# Shaping an antibody against an antitoxin domain

A glutamate on one of the target's helices meets a valine, a tryptophan and a pair of arginines from an antibody's heavy chain. The target is an antitoxin Xre/MbcA/ParS-like toxin-binding domain-containing protein from Pseudomonadota, and the binder is an antibody Fv.

Target sequence: MTKKSELELRIDELQILAIETFGTKTMADAWLHKENFALGATPISMAESESSLEEVKKVLSAISYGGVV

Starting design: VH: EVQLVQSGAEVKKPGASVKVSCKASGYTDEVHWDHWVRQAPGQGLEWIGGISARRGITKYRQKFQGRVTMTADTSTSTVYMELSSLRSEDTAVYYCARSILYDEDGNIRSGLTVWGQGTLVTVSS VL: DVQVTQSPSSLSASVGDRVTITCRSSQSLLGSLGFNALSWYLHKPGKAPQLLIYEASNRASGVPDRFSGSGSGTDFTLTISSLQPEDFATYYCMQDFDTPWTFGQGTKVEIK

In silico complex, binder last:
């Protein structure tokens, strides 16, 4: 097993959170790759840094409590 | 290896409610959602809705919205489906099923991977 | 809602026959990363359904290799290469591309 970069680890974390939030790989994939109004970017591109990843995690958390940001 | 064990058969009158439980046993480290699917006599399979206990999210098929509630008790690894205002057409076998989305080996999966044994709910006057 | 329709509704076959069941979706089930949100299940009376195929073509764990899935987009096929006695059952496709998740009406495979 090859060692993953910090970027790859953040992408994996985001993918897992999205899959758990939306309930399927397909729905998570659609959300991660679509430009998001609240973020001003595609969610997947925001795995570039820890700070941008935290912004996406906040949006996912809002979905869990009845909102889409 | 996860197993889903459901509560026993129920006989109800029209207008009553039923609450079916689904307890997961075995190793449950996976990222998952739990779903409820029913089969009325002579009919095919019908998805009712699903729950992510860990995220606190439910999704319900529109036709059941307002009559169905799905809840979870994470301390007992049990999910519940409660269906209210029962009618004779709600007579069916109710299955819980787990979608294992990300397994402990890091493989992404899809589909309704594990199923409970089913619970017959009979609604009769 | 996304609808999936199976064909045929039933068929009669003998042990050893090749069996083909089709599933057609009202819209494409192909995700942007190239996987199809289509799965196949086997269901026998008195038993729980069993996952056979996920993402159109991936065999689930413990499923014999005589079961295979193919297709993409709107047209999908389940093939049983050599029917065994335990394969007489009703088969369902299901889409999980969008909610509500929907099943085909089922295909009953009966002993000839």
């Amino acid at each position: 097993m090859t060692k993953k970069s910090e970027l790859e680890l953040r992408i994996d974390e985001l993918q897992i959170l999205a899959i758990e939030t939306f309930g399927t790989k397909t729905m998570a994939d659609a959300w991660l790759h679509k430009e998001n109004f609240a973020l001003g970017a595609t969610p997947i591109s925001m795995a570039e840094s820890e700070s941008s990843l935290e912004e996406v995690k906040k949006v996912l958390s809002a979905i869990s409590y009845g909102g889409v940001v | 290896e996860v197993q889903l064990v459901q509560s026993g058969a129920e006989v109800k009158k029209p207008g009553a409610s039923v609450k079916v439980s689904c307890k997961a046993s075995g190793y449950t480290d996976e990222v998952h959602w739990d779903h409820w699917v029913r089969q009325a006599p002579g009919q095919g399979l019908e998805w009712i809705g699903g729950i992510s206990a860990r995220r606190g999210i439910t999704k319900y098929r529109q036709k059941f919205q307002g009559r169905v509630t799905m809840t979870a008790d994470t301390s007992t690894s049990t999910v519940y489906m409660e269906l209210s205002s029962l009618r004779s057409e709600d007579t069916a076998v109710y299955y819980c099923a787990r979608s294992i989305l990300y397994d402990e080996d890091g493989n992404i999966r899809s589909g309704l991977t594990v199923w409970g044994q089913g619970t017959l709910v009979t609604v009769s006057s | 809602d996304v609808q999936v329709t199976q064909s045929p509704s039933s068929l009669s076959a003998s042990v050893g026959d090749r069996v083909t069941i089709t599933c057609r979706s009202s819209q494409s089930l192909l995700g942007s990363l190239g996987f199809n949100a289509l799965s196949w299940y086997l269901h026998k009376p008195g038993k729980a359904p069993q996952l056979l195929i996920y993402e159109a073509s991936n065999r689930a764990s413990g499923v014999p290799d005589r079961f295979s899935g193919s297709g993409s987009g709107t047209d999908f096929t389940l093939t049983i290469s050599s029917l065994q006695p335990e394969d007489f059952a009703t088969y369902y496709c299901m889409q999980d591309f969008d909610t509500p998740w929907t099943f085909g009406q089922g295909t009953k495979v009966e002993i000839k």

All structures here are predicted, and every change in binding is a computer model's judgment of them, not a measurement. Numbering runs sequentially along each chain, following no antibody scheme. Binder residues are marked heavy or light; all others are the target's. Each design is made from, and compared with, the best so far, called the working design.

## Heavy serine 99 to histidine

Q: Heavy Ser99, in CDR-H3, just grazes the target's Gly23. What happens with histidine here?

A: The design ranks worse and is set aside. It has no reliable pose, so crowding by the larger ring is only a guess.

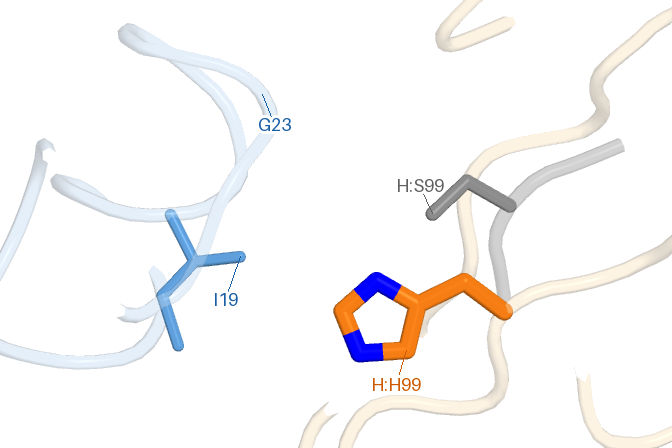
Heavy serine 99 to histidine near Ile19 and Gly23, with the old side chain gray, the new one orange and target residues blue. Throughout, dashed lines are the polar contacts of just the one model drawn; only those that persist from model to model count as bonds in the text.

## Light phenylalanine 35 to tryptophan

Q: Light Phe35, in CDR-L1, lies against Lys25, Thr26 and Asp29. What does a bigger ring do?

A: The mutation is predicted to be harmless, without improving matters. Tryptophan keeps only the Lys25 contact, suggesting that the others contribute little. Phenylalanine stays.

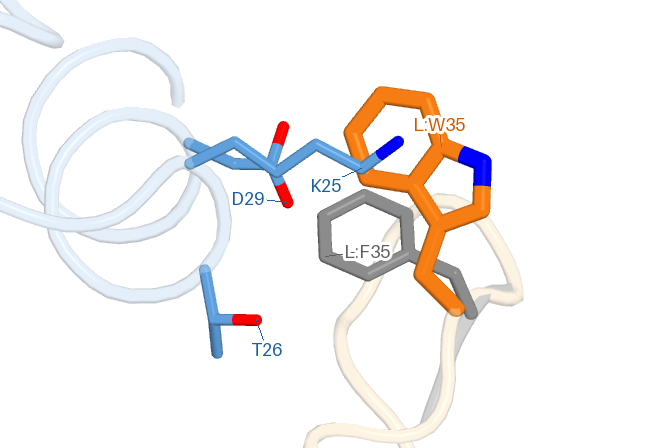
Light phenylalanine 35 to tryptophan, with Lys25, Thr26 and Asp29.

## Heavy lysine 59 to methionine, light aspartate 96 to threonine

Q: Heavy Lys59 in CDR-H2 hydrogen-bonds to the Phe22 backbone, and light Asp96 in CDR-L3 rests on Thr24. How do uncharged methionine and threonine compare?

A: The pair is computed to be unfavorable and is dropped. The binder cannot be placed with confidence. Methionine cannot donate lysine's hydrogen bond, but either mutation could be responsible.

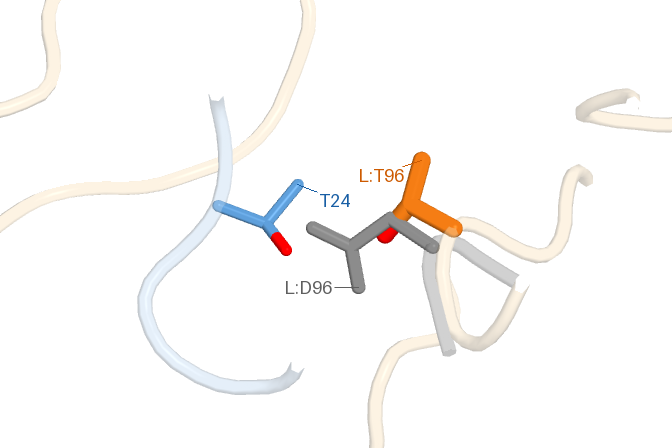
Light aspartate 96 to threonine, beside Thr24.

## Light tryptophan 101 to threonine

Q: Light Trp101, in CDR-L3, sits against Thr24. What follows if it shrinks to threonine?

A: The ranking hardly moves, and the working design stands. Threonine makes no lasting target contact, so the large ring appears dispensable.

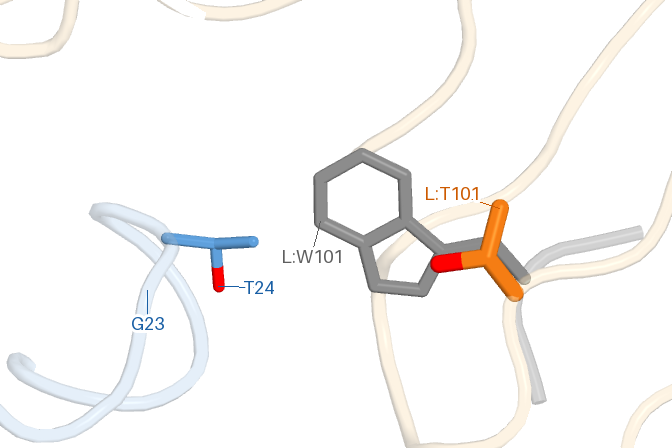
Light tryptophan 101 to threonine, near Gly23 and Thr24.

## Heavy arginine 55 to serine, light glycine 31 to lysine

Q: Heavy Arg55 in CDR-H2 lies along Glu20 and hydrogen-bonds to Thr21 and Ser64, while light Gly31 in CDR-L1 has no regular target partner. What comes of serine and lysine, respectively?

A: A large predicted loss follows, and neither is kept. No dependable pose emerges. Serine probably cannot span arginine's contacts, though replacing a flexible glycine may also strain CDR-L1.

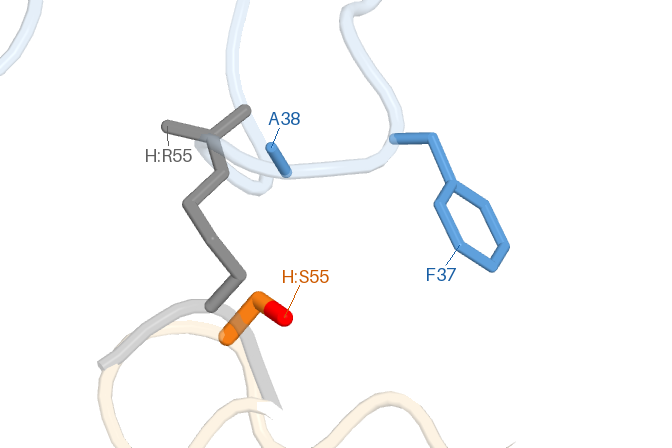
Heavy arginine 55 to serine, with the old binder laid onto the new pose and the target's Phe37 and Ala38 drawn.

## Light serine 32 to valine

Q: Light Ser32, in CDR-L1, only brushes Asp29. How does valine fare?

A: It ranks far better and enters the working design. Valine nestles against Asp29 and Ala30, where its methyl groups likely cover the helix surface better than a small hydroxyl can.

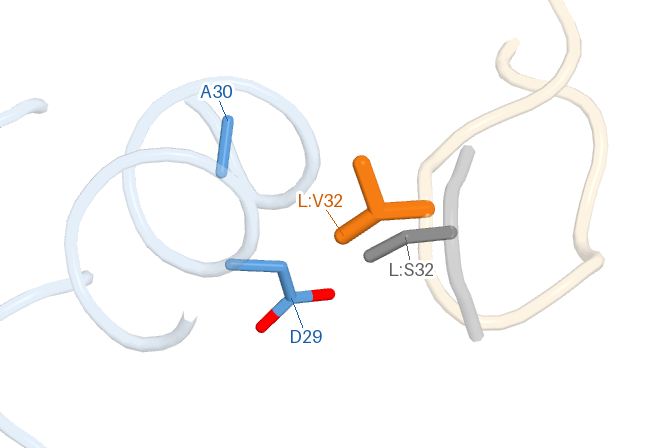
Light serine 32 to valine, with Asp29 and Ala30.

## Light phenylalanine 35 to isoleucine, light aspartate 98 to threonine

Q: Light Phe35 now leans on Lys25, and light Asp98 in CDR-L3 on Met27. What if they become isoleucine and threonine?

A: The pair is computed to be neutral and is not adopted. Isoleucine still meets Lys25, while threonine scarcely reaches Met27. The salt bridge from light Glu55 to Lys25 disappears, so it may not be essential.

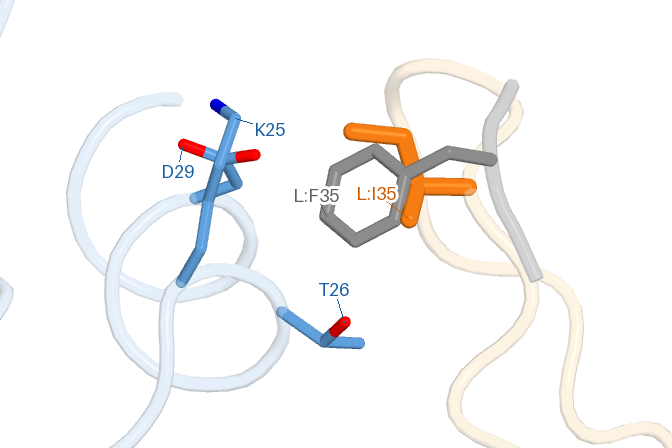
Light phenylalanine 35 to isoleucine, with Lys25, Thr26 and Asp29.

## Light tryptophan 101 to leucine

Q: In the working design, light Trp101 both touches Thr24 and hydrogen-bonds to it. Where does leucine rank?

A: Leucine is predicted to be helpful and is carried forward. It only skims Thr24, but contacts shift elsewhere. Heavy Trp33 moves its hydrogen bond from the backbone of Glu20 to that of Ile19 and settles against Glu20, where heavy Arg54 loses its packing. Heavy Arg55 trades its Thr21 hydrogen bond for a Glu20 salt bridge. Since threonine brings no gain, a medium-sized nonpolar side chain may be what lets the binder reseat.

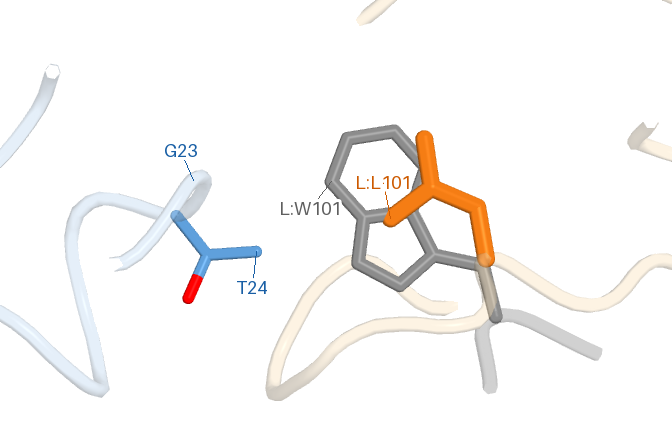
Light tryptophan 101 to leucine, near Gly23 and Thr24.

## Light leucine 33 to isoleucine, light glutamate 55 to alanine

Q: Light Leu33 in CDR-L1 contacts Asp29 and His33, and light Glu55 in CDR-L2 forms a salt bridge with Lys25. What do isoleucine and alanine bring?

A: Together they rank far worse and are discarded. Isoleucine keeps leucine's partners, but alanine loses hold of the target. Elsewhere, light Asp96 loses its backbone bond to Thr26, and heavy Trp33 regains its bond to Glu20. The missing salt bridge is a tempting explanation, yet an earlier design loses it harmlessly, so the cause stays open.

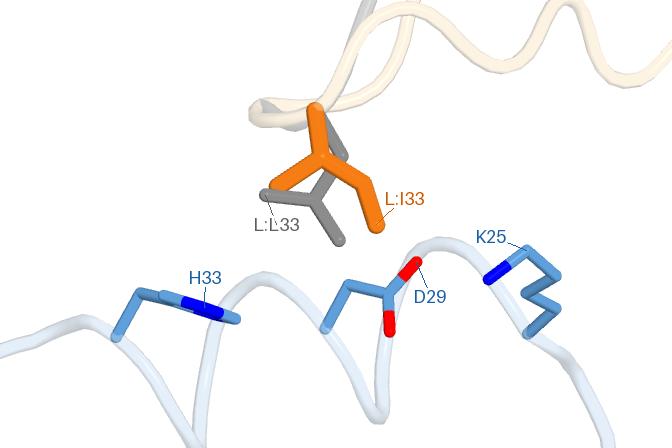
Light leucine 33 to isoleucine, with Lys25, Asp29 and His33.

## Light aspartate 96 to asparagine

Q: Light Asp96 makes a backbone hydrogen bond to Thr26. What does asparagine, similar in shape but uncharged, do here?

A: It is predicted to be very harmful, so aspartate remains. The pose becomes uncertain. Asparagine could offer the same backbone bond, which suggests that the carboxylate itself matters, perhaps by holding the loop in shape.

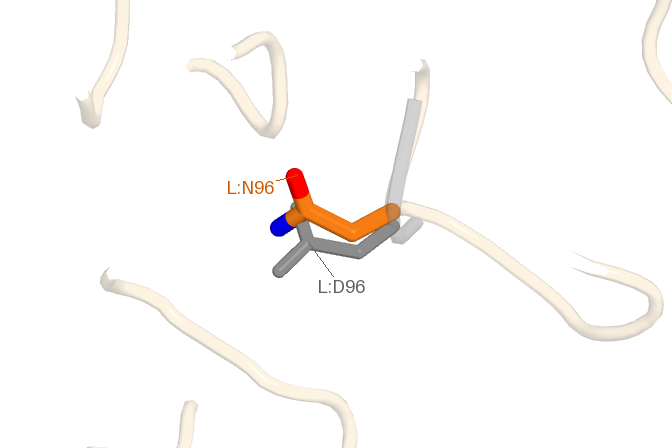
Light aspartate 96 to asparagine, with the old binder laid onto the new pose and no target residue close enough to draw.

## Heavy asparagine 107 to aspartate

Q: Heavy Asn107, in CDR-H3, has no persistent contact with the target. What is the effect of aspartate's negative charge?

A: There is essentially no predicted change, and asparagine stays. Aspartate also finds no target partner, which probably explains the indifference.

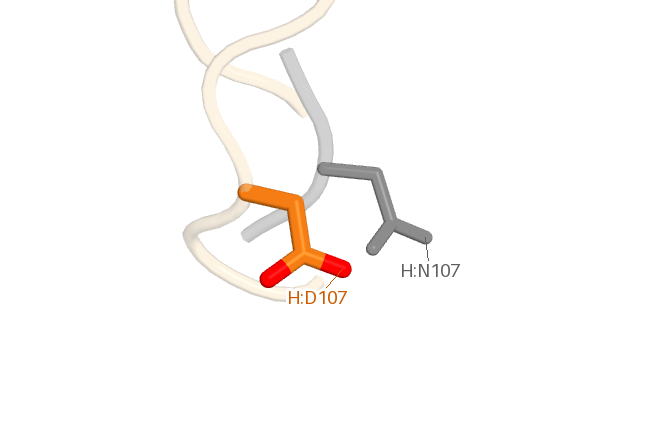
Heavy asparagine 107 to aspartate, with no target residue near enough to show.

## Heavy leucine 101 to isoleucine, light threonine 99 to leucine

Q: Heavy Leu101 in CDR-H3 now lacks a stable target contact, and light Thr99 in CDR-L3 just brushes Phe22 and Thr24. How do isoleucine and leucine, respectively, compare?

A: They bring a predicted gain, and both join the working design. Heavy Ile101 fits against Ile16 and Ile19, and light Leu99 against Thr24. Heavy Arg55 reaches Leu17, heavy Tyr102 meets Asp12, and the heavy Gly106 backbone bonds to Lys4, while heavy Lys59 and light Phe35 lose packing. Better nonpolar fit is plausible, but neither mutation can be credited alone.

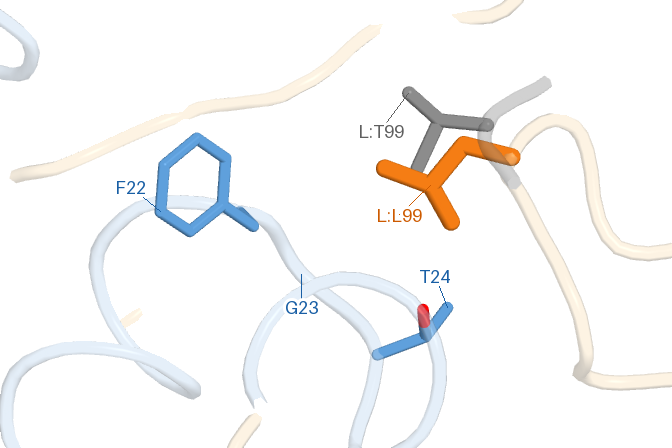
Light threonine 99 to leucine, with Phe22, Gly23 and Thr24.

## Light phenylalanine 35 to threonine

Q: By now light Phe35 only grazes Lys25. What happens with small, polar threonine?

A: The design ranks about level and is not taken up. Threonine grazes Lys25 too, and the light Glu55 salt bridge vanishes again. Neither ring nor bridge seems to carry much here.

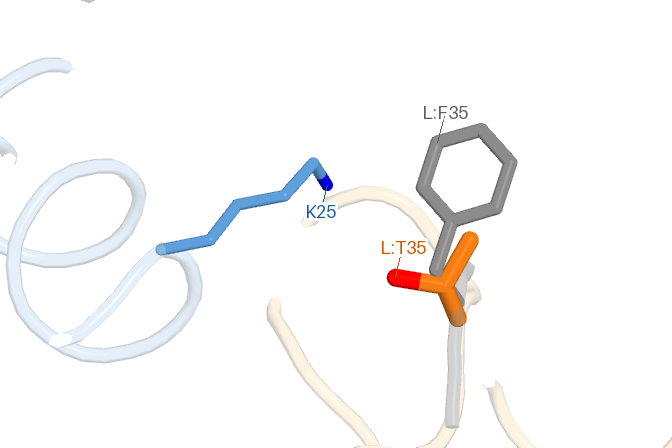
Light phenylalanine 35 to threonine, beside Lys25.

## Heavy serine 52 to tyrosine, light phenylalanine 97 to tyrosine

Q: Heavy Ser52 in CDR-H2 scarcely meets Glu20. Light Phe97 in CDR-L3 covers Thr26 and Met27 and makes a backbone hydrogen bond to Thr24. What if both become tyrosine?

A: The pair is computed to be strongly unfavorable and is left behind. Light Tyr97 keeps those contacts and adds a backbone bond to Thr26. Heavy Tyr52 presses on Glu20, while heavy Arg54 loses its salt bridge there, heavy Arg55 leaves Leu17 and heavy Ile57 leaves Tyr65. Crowding in CDR-H2 seems likely, although neither mutation is tested alone.

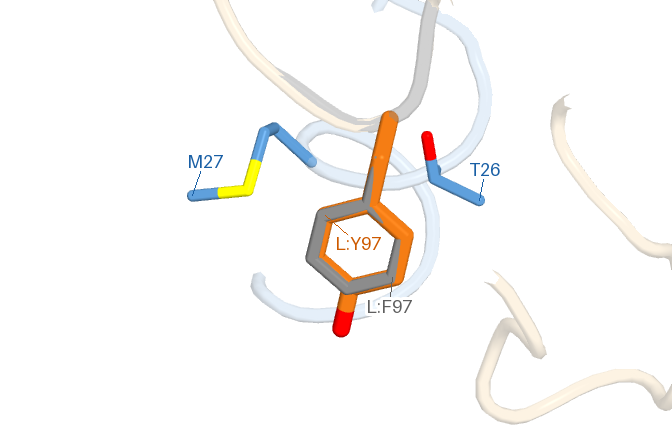
Light phenylalanine 97 to tyrosine, with Thr26 and Met27.

## Heavy isoleucine 108 to aspartate

Q: Heavy Ile108, in CDR-H3, rests against Gln15 and Lys25. How does aspartate fare near that lysine?

A: The swap is predicted to be neutral, so isoleucine stays. Aspartate makes no steady contact, and the hydrogen bonds from heavy Tyr102 to Asp12 and heavy Gly106 to Lys4 disappear. These contacts apparently add little.

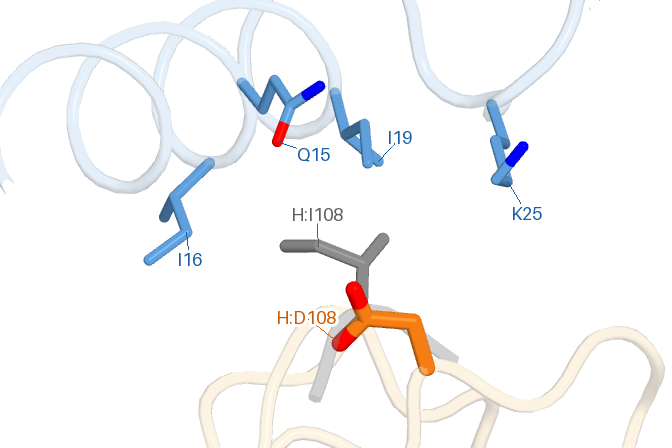
Heavy isoleucine 108 to aspartate, with Gln15, Ile16, Ile19 and Lys25.

## Light leucine 33 to threonine

Q: Light Leu33 still lies across Asp29 and His33. What does threonine change?

A: The ranking is much the same, and leucine is retained. Threonine touches and hydrogen-bonds to Asp29 but gives up His33. Light Val32 loses Ala30, while heavy Ile108 and light Phe35 gain contacts with Lys25. These exchanges may simply cancel.

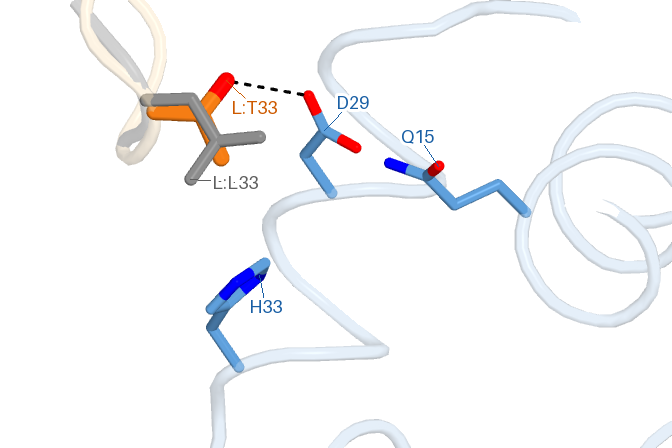
Light leucine 33 to threonine, with Gln15, Asp29 and His33.

## Heavy arginine 54 to tryptophan

Q: Heavy Arg54, in CDR-H2, forms a salt bridge with Glu20. How does tryptophan's broad ring compare?

A: The result is a predicted loss, and arginine stays. Tryptophan finds no lasting contact, and heavy Arg55 slips off Leu17. Losing a positive charge beside Glu20 is the likely cost.

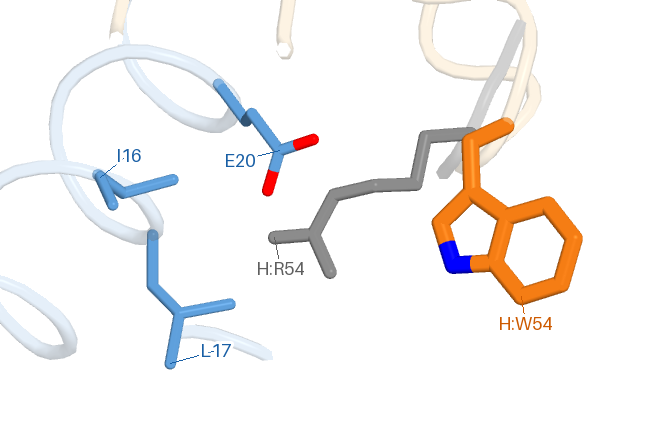
Heavy arginine 54 to tryptophan, with Ile16, Leu17 and Glu20.

## The final design

The best design overall carries light serine 32 to valine, light tryptophan 101 to leucine, heavy leucine 101 to isoleucine and light threonine 99 to leucine. It ranks far better than the start, and its interface is predicted with confidence.

Final sequence: VH: EVQLVQSGAEVKKPGASVKVSCKASGYTDEVHWDHWVRQAPGQGLEWIGGISARRGITKYRQKFQGRVTMTADTSTSTVYMELSSLRSEDTAVYYCARSIIYDEDGNIRSGLTVWGQGTLVTVSS VL: DVQVTQSPSSLSASVGDRVTITCRSSQSLLGVLGFNALSWYLHKPGKAPQLLIYEASNRASGVPDRFSGSGSGTDFTLTISSLQPEDFATYYCMQDFDLPLTFGQGTKVEIK

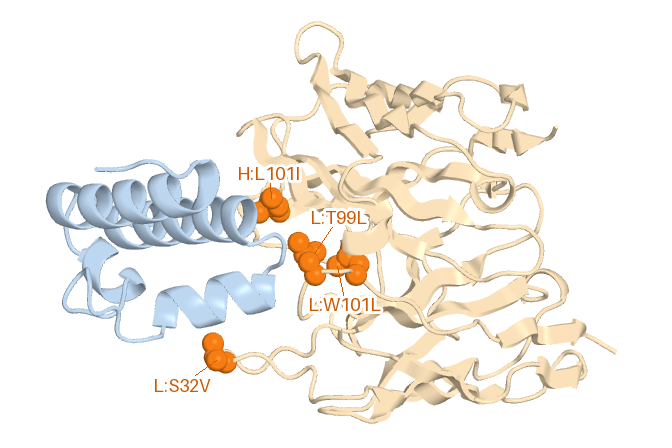
The whole final complex, with the target pale blue, the binder pale orange and side chains that differ from the start as orange spheres.

## What this target wants from a binder

The predictions favor long, positive side chains around Glu20, supplied by heavy Arg54 and heavy Arg55, with heavy Trp33 alongside. Nearby, heavy Ile57 covers Ser64 and Tyr65, and heavy Lys59 bonds to the Thr21 backbone.

They also favor modest nonpolar side chains: light Val32 against Asp29 and Ala30, light Leu101 near Thr24 and, as a pair, heavy Ile101 on Ile16 and Ile19 with light Leu99 on Thr24. Light Phe97 covers Thr26 and Met27, and aspartate is preferred at light 96. Light 35, heavy 107 and heavy 108 tolerate the replacements tried, as light 33 tolerates threonine.

The predictions argue against neutralizing light Asp96, or placing histidine at heavy 99 or tryptophan at heavy 54. Less certainly, because the evidence comes from paired mutations, they discourage shortening heavy Arg55, adding bulk at heavy 52, or combining isoleucine at light 33 with alanine at light 55.